Our target was a bacterial PIN domain-containing protein, from a family best known for its ribonucleases. The site was a largely helical patch of its surface, and the binder was a nanobody of 123 residues. Every structure and every change in binding that follows came from computation, not from experiment.

The target had this sequence: MVDAGPLVALMNKSDQWHGWAAPTIRALGETLHTTEAMLAEVCHHLRLHRAAIGGLLAAIETGVLCMHPVFPVRVSRVRELMGKYGRMDLADATLVVLSEQYPRAKLITTDETDFKVYRRRDGSPVPAIMPQA

And the nanobody started out like this: QVQLQESGGGLVQAGGSLRLSCAASGRTSSLKIMGWFRQAPGKEREFVTAITWKDVITNYADSVKGRFTISRDNAKNTAYLQMNSLKPEDTAVYYCAGAKTLLALLNNEYDYWGQGTQVTVSS

Co-folded model of the target and the binder:
């Protein structure tokens, strides 16, 4: 699974996390997984880079970036999570929901502060890969 | 190992057309995507276009949309770049590139590169 931060970093060589994100993502496999809410955040960050958005959409079309539905089926769980965590935005909530559906999957994120706090329904943290130092 | 060979570059007047070819040889079954980059004097190499091999999905830089078309011929393991309505700012060395992973659509990191072919558009 991938958060907006690492995906933007992968796609922007000037991003402070590019040097970490590119090899980290390449080492984990050939297919990335995320949600539509997170895709919307990525597109907002890339709004001045239309070719990058074009590449992102092409990657979805090929399946190398795989979109997982959360709405409407899992909206009750999203409401619970956002009600419990005042700082949680919609995109983060959808990734916690996705982690519950795929419990062994690891989330690639730069948001250590928030994701070390969030808990899945069973009380466990989202398994995560974060930048070191 | 994959080797890429560009051809079709040259001198053309503004408003003209040119067609580049990129022939792949070697272990071509590993290729998932082929693309074109260009580098003008004093500038960084920039993305132009890419095409996926299996599903024929394309992506174009904004500066070339509507003027350039990428295509491929699977039987010949060859990608083509049709360049129409050429402008002097299209003057560059054009590089063919290939990648073993579709992640290249996201990060523009390609595994194989041709030696480049010069395209010069006179005003």
């Amino acid at each position: 699974m991938v958060d907006a931060g690492p995906l933007v970093a992968l796609m922007n060589k000037s991003d402070q996390w590019h040097g970490w994100a590119a090899p980290t993502i390449r080492a984990l496999g050939e297919t990335l997984h995320t949600t539509e809410a997170m895709l919307a955040e990525v597109c907002h960050h890339l709004r001045l880079h239309r070719a990058a958005i074009g590449g992102l959409l092409a990657a979805i079309e090929t399946g190398v970036l795989c979109m997982h539905p959360v709405f409407p089926v899992r909206v009750s769980r999203v409401r619970e999570l956002m009600g419990k965590y005042g700082r949680m935005d919609l995109a983060d909530a959808t990734l916690v929901v996705l982690s519950e559906q795929y419990p062994r999957a690891k989330l690639i994120t730069t948001d250590e502060t928030d994701f070390k706090v969030y808990r899945r329904r069973d009380g466990s943290p989202v398994p995560a890969i974060m930048p070191q130092a | 190992q994959v080797q890429l060979q560009e051809s079709g570059g040259g001198l053309v007047q503004a408003g003209g057309s040119l067609r580049l070819s990129c022939a792949a040889s070697g272990r071509t079954s590993s290729l998932k995507i082929m693309g074109w980059f260009r580098q003008a004097p004093g500038k960084e190499r920039e993305f132009v276009t890419a095409i996926t091999w299996k599903d024929v999905i394309t992506n174009y830089a904004d500066s070339v949309k509507g003027r350039f078309t990428i295509s491929r011929d699977n039987a010949k393991n060859t990608a083509y770049l049709q360049m129409n309505s050429l402008k002097p700012e299209d003057t560059a060395v054009y590089y063919c590139a290939g990648a073993k992973t579709l992640l290249a659509l996201l990060n523009n990191e390609y595994d194989y590169w041709g030696q480049g072919t010069q395209v010069t558009v006179s005003s």

Residues are numbered sequentially along each chain, not by an antibody convention. In the starting model, the binder's CDR3 laid Leu102, Leu103, Leu105 and Leu106 on mostly nonpolar target residues, running from Leu10 and Met11 across to Val64. Next door, Ile57 and Asn59 of CDR2 and Asp62 of the framework followed the target's helical stretch from Arg50 to Thr62. This design served as the current lead when the trials began.

Applied to the current lead, the first trial's substitution, Leu102→Ile, was predicted to disfavor binding strongly. This CDR3 leucine had rested on the target's Thr62 and Val64, and with isoleucine the nanobody could no longer be placed reliably. The two side chains are equally large and similarly greasy, but isoleucine branches next to the backbone, so the trouble may have been shape.

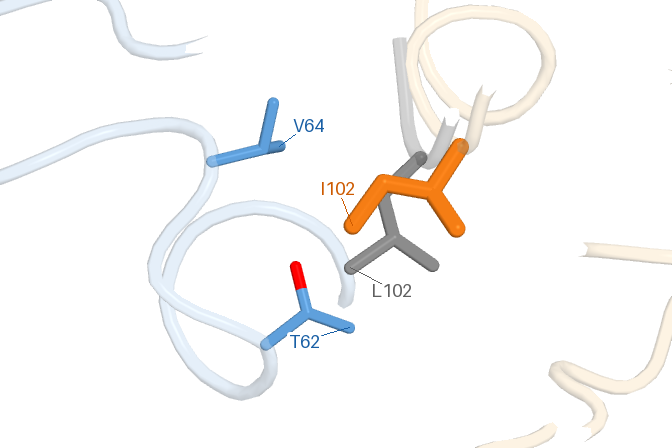
Leu102→Ile beside the target's Thr62 and Val64, with the old side chain in gray, the new one in orange and target residues in blue. Only one of the repeated predictions is pictured each time, with dashes for its possible hydrogen bonds; the description keeps to bonds found in a majority of the models.

Incorporating Leu103→Gly, in the second trial, was expected to reduce affinity sharply. The leucine had covered the target's Leu32 and Val64, whereas the variant found no convincing position. Glycine removes the side chain and loosens the backbone, and either could have undone this hydrophobic contact.

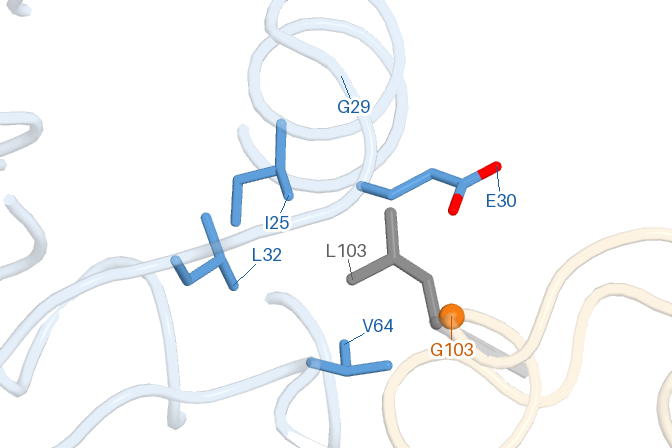
Leu103→Gly, with the target's Ile25, Leu32 and Val64.

By the model's reckoning, the third trial's Thr52→Val/Leu106→Arg variant was a far weaker binder than the current lead. Thr52, in CDR2, had only grazed the target's Thr62, but Leu106 had nestled among the target's Leu10, Met11, Leu56 and Ala59. No dependable complex emerged. A charge in that oily hollow was the natural suspect, although the two substitutions were not separated.

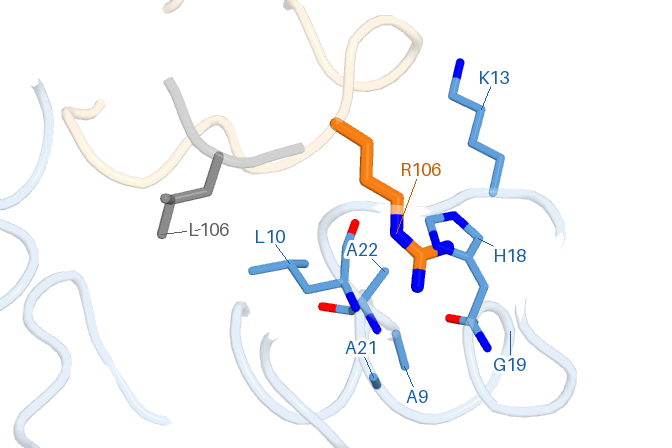
Leu106→Arg, laid onto the earlier design's pose, near the target's Leu10, Lys13 and His18.

Next came the binder carrying Ile57→Trp/Asn107→Val, which fell far short of the current lead in predicted binding. Ile57 had lain against the target's Ala58, Glu61 and Thr62, and Asn107, in CDR3, against its Leu10. The variant's placement was uncertain. Tryptophan may have fitted that helix face poorly, or valine may have been unsuited to a spot that had held a polar group.

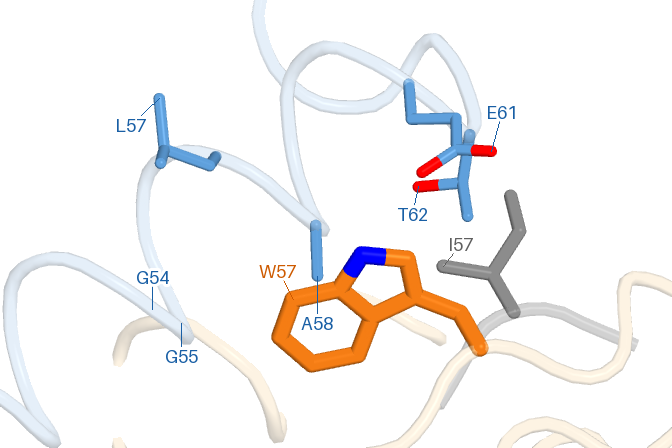
Ile57→Trp, with the target's Ala58, Glu61 and Thr62.

In the fifth trial, the Asn107→Asp/Glu109→Gln variant was predicted to bind more tightly than the current lead, and it took over that role. Asp107 kept the asparagine's contact with the target's Leu10 and added a salt bridge to its Arg26. Further along CDR3, Glu109 had just brushed the target's His18, Ala22 and Arg26, while Gln109 made a backbone hydrogen bond to Arg26. In effect, a negative charge had moved to where it could pair with the arginine. That plausibly helped, though the gain belonged to the two substitutions together.

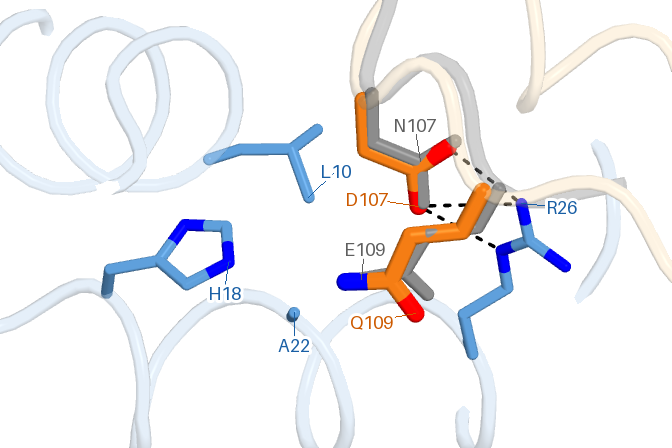
Asn107→Asp/Glu109→Gln, with the target's Leu10, His18, Ala22 and Arg26.

Applied to this new lead, Lys100→Leu/Thr101→Ser favored binding in the model, and both CDR3 substitutions were carried forward. Neither lysine nor leucine at 100 held a lasting contact with the target. Thr101 had leaned on the target's Arg26, which the smaller serine hardly reached. So the contacts did not explain the improvement. Losing a positive charge, or a change in how the loop settled, might have contributed.

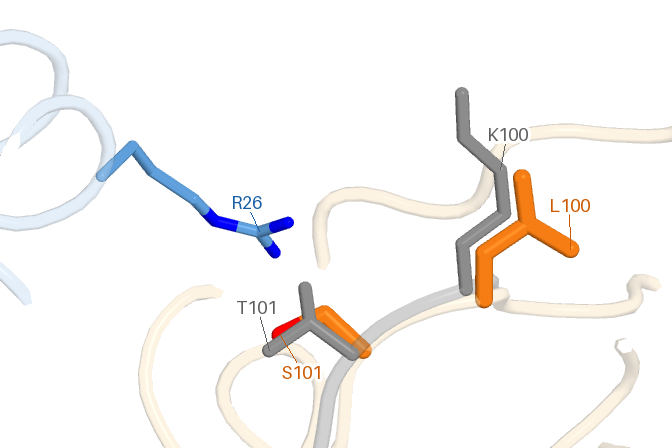
Lys100→Leu/Thr101→Ser, with the target's Arg26.

Incorporating Leu102→Thr, in the seventh trial, was expected to cost a great deal of affinity. The leucine's packing on the target's Thr62 and Val64 gave way to an unreliable arrangement of the two proteins. Threonine is shorter and more polar than leucine, and it shares isoleucine's early branch. Together, the two results suggested that this spot suited leucine's particular shape.

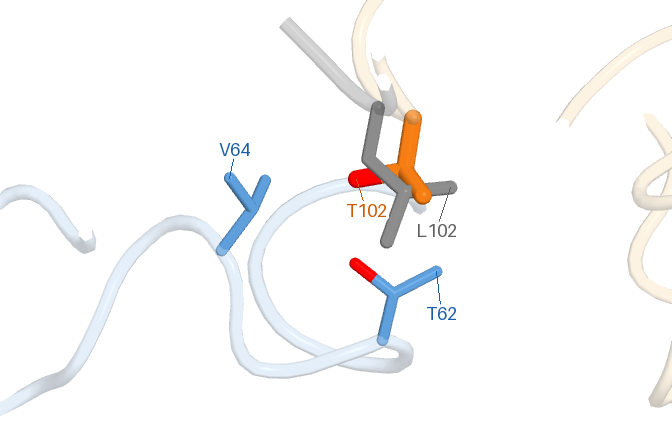
Leu102→Thr, laid onto the earlier design's pose, beside the target's Thr62 and Val64.

As the model judged it, the eighth trial's Leu106→Phe/Asp107→Phe variant was a much weaker binder than the current lead. Leu106 had filled the hollow around the target's Leu10 and Met11, and Asp107 had touched Leu10 and paired with Arg26. With two phenylalanines, no trustworthy binding mode remained. The ring at 106 may have been too bulky, and the one at 107 could not form a salt bridge, so either might have been responsible.

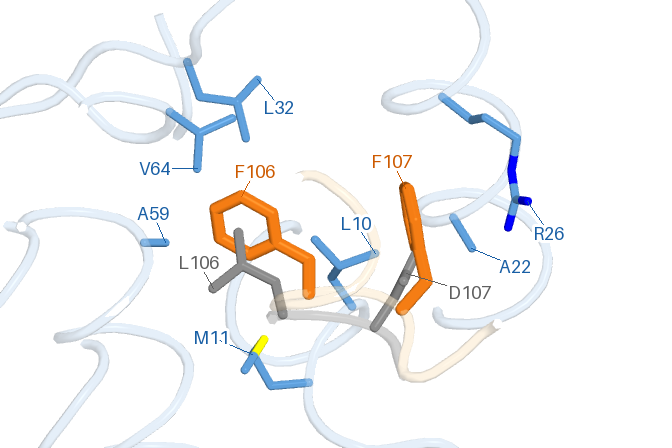
Leu106→Phe/Asp107→Phe, with the target's Leu10, Met11, Arg26 and Ala59.

The ninth trial brought a binder carrying Leu106→Ser/Gln109→Glu, which badly underperformed the current lead in predicted binding. Leu106's hydrophobic contacts and Gln109's backbone hydrogen bond to the target's Arg26 were replaced by an uncertain placement. Glutamate at 109 had been compatible with a well-defined complex in the starting design. Suspicion therefore fell mainly on serine, which is small and polar and would leave the hollow unfilled.

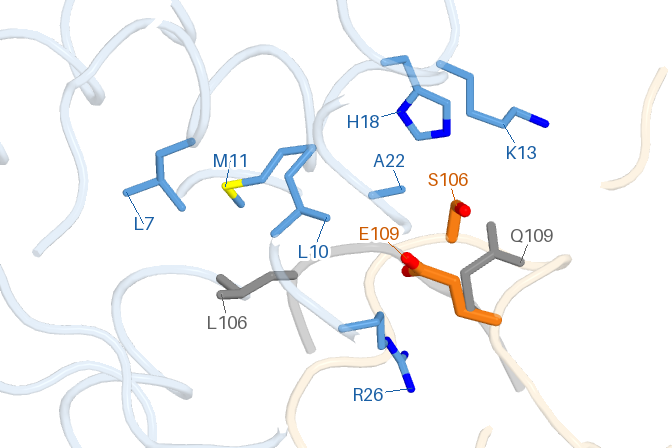
Leu106→Ser/Gln109→Glu, laid onto the earlier design's pose, with the target's Leu10, Met11 and Arg26.

In the tenth trial, the Leu106→Glu variant was computed to bind far less tightly than the current lead. Here position 106 changed alone, and that was enough to leave the nanobody without a credible seat. A carboxylate among the target's Leu10, Met11, Leu56 and Ala59 would give up water for little in return. Taken with the arginine, phenylalanine and serine variants, this pointed to a need for a medium-sized aliphatic side chain.

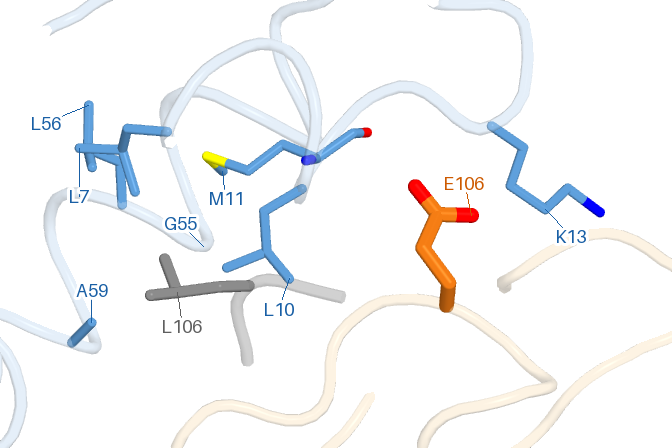
Leu106→Glu, laid onto the earlier design's pose, with the target's Leu10, Met11, Leu56 and Ala59.

Applied to the current lead in the eleventh trial, Ile57→Leu/Leu105→Lys weighed heavily against predicted binding. Ile57 had met the target's Ala58, Glu61 and Thr62, and Leu105 had covered its Ala58 and Ala59. The model could not settle on a complex for the variant. Alanines offer nothing to balance a lysine's charge, but we could not excuse the subtler change at 57, given what a similar swap had done at 102.

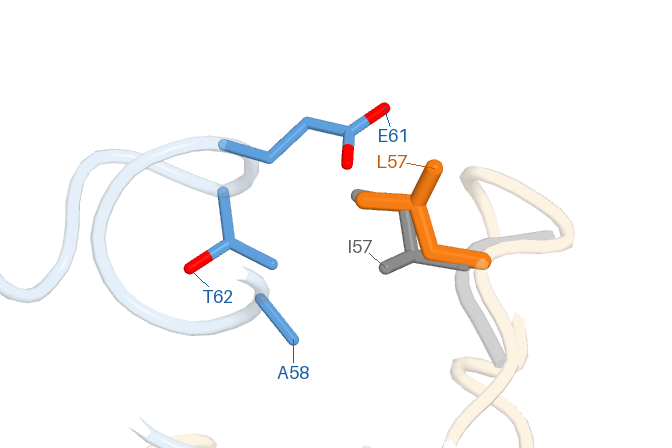
Ile57→Leu, laid onto the earlier design's pose, with the target's Ala58, Glu61 and Thr62.

Incorporating Thr52→Gly/Asn59→Thr into CDR2, in the twelfth trial, was expected to lower affinity greatly. Gly52 lost the threonine's faint contact with the target's Thr62. Asn59 had hydrogen-bonded to the backbone of the target's Ala51 and sat against its Gly54, whereas Thr59 merely skimmed Gly54, Gly55 and Ala58. Threonine was probably too short to make that bond, though glycine at 52 may also have loosened the loop.

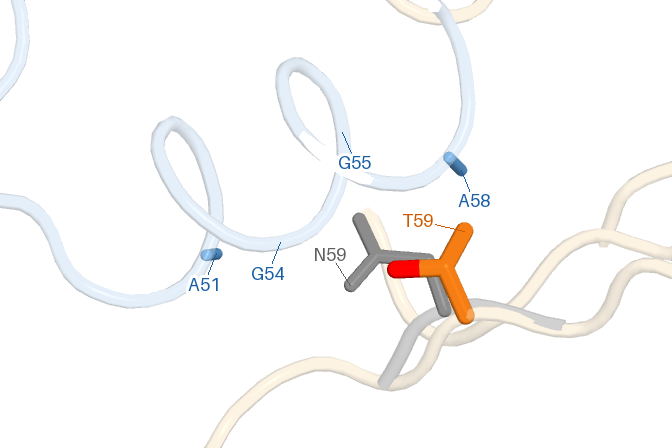
Asn59→Thr, with the target's Ala51, Gly54, Gly55 and Ala58.

By the model's estimate, the thirteenth trial's Val56→Gly variant was a stronger binder than the current lead, and it replaced that design. Neither residue at this CDR2 position kept in touch with the target, so the contacts offered no explanation. Glycine allows backbone angles that valine resists, and it may have helped the loop present its neighbor, Ile57.

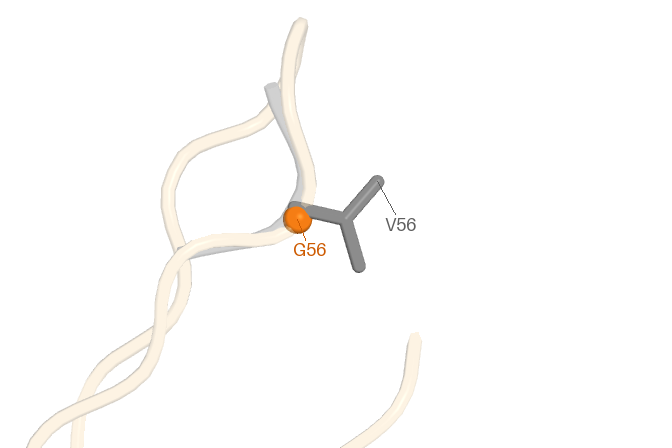
Val56→Gly, with no target residue close enough to be drawn.

Then came the binder carrying Leu102→Gln/Leu103→Asn, whose predicted binding lagged far behind the current lead's. Leu102 had been lying on the target's Thr62 and Val64, and Leu103 on its Arg26, Leu32 and Val64. With amides at both positions, the nanobody had no well-defined position. As with the single substitutions here, the likely cost was the close hydrophobic fit around Val64.

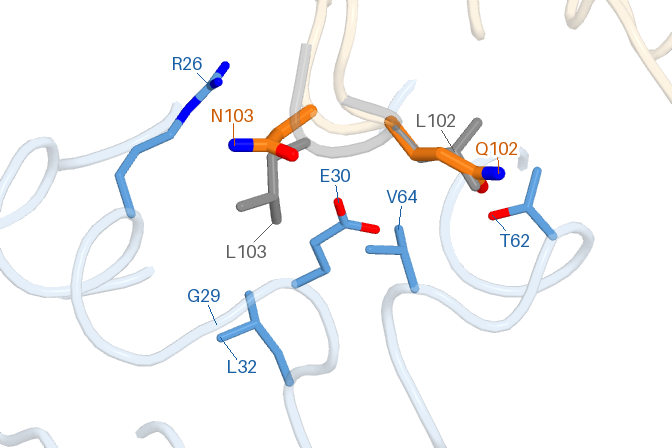
Leu102→Gln/Leu103→Asn, laid onto the earlier design's pose, with the target's Arg26, Leu32, Thr62 and Val64.

In the fifteenth trial, the Gln109→Asp variant was predicted to bind about as tightly as the current lead, and it was not kept. By then Gln109 made only glancing contact with the target's Arg26, and Asp109 formed a backbone hydrogen bond to it. That bond and the added charge brought no clear benefit, perhaps because the binder's Asp107 already paired with the arginine.

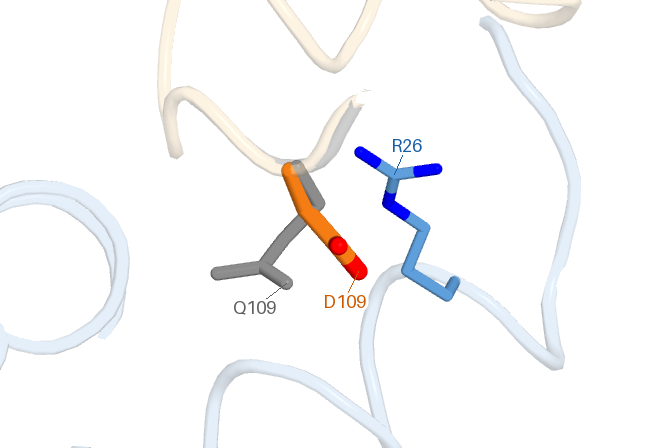
Gln109→Asp, with the target's Arg26.

The best design overall was thus the one from the thirteenth trial, carrying Val56→Gly/Lys100→Leu/Thr101→Ser/Asn107→Asp/Glu109→Gln. It was predicted to bind far better than the starting nanobody, with a confidently modelled interface.

Its sequence was: QVQLQESGGGLVQAGGSLRLSCAASGRTSSLKIMGWFRQAPGKEREFVTAITWKDGITNYADSVKGRFTISRDNAKNTAYLQMNSLKPEDTAVYYCAGALSLLALLDNQYDYWGQGTQVTVSS

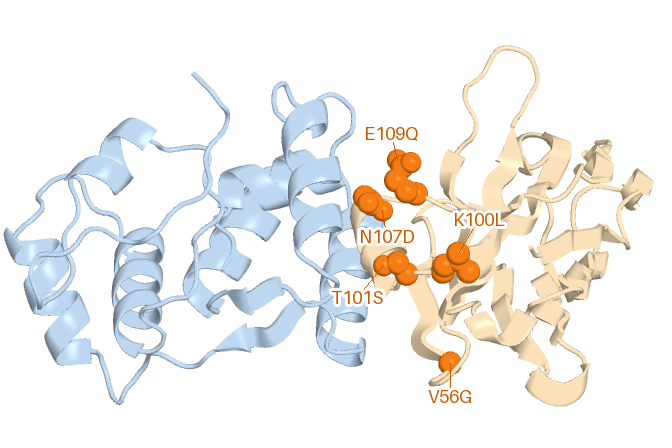
The whole final complex, with the target in pale blue, the binder in pale orange and the side chains that differ from the start as orange spheres.

So what did this target want from a binder? Above all, the predictions favored the CDR3 leucines: Leu102 and Leu103 around the target's Val64, Leu105 over its Ala58 and Ala59, and Leu106 in the hollow by its Leu10 and Met11. Beside them, they favored an aspartate at 107, paired with the target's Arg26. In CDR2, they favored keeping Ile57 against the helix and Asn59 within hydrogen-bonding reach of the target's Ala51, while the framework's Phe47 and Asp62 rested on the target's Ala51 and Arg50. The evidence for positions 57, 59, 105 and 107 came only from paired substitutions.

The predictions argued against charged, polar, shortened or reshaped side chains in place of those leucines, even one as similar as isoleucine at 102. The room for predicted improvement lay around that core, in the charge pairing at its rim and in loop positions such as 56, 100 and 101, which ended up touching the target little or not at all.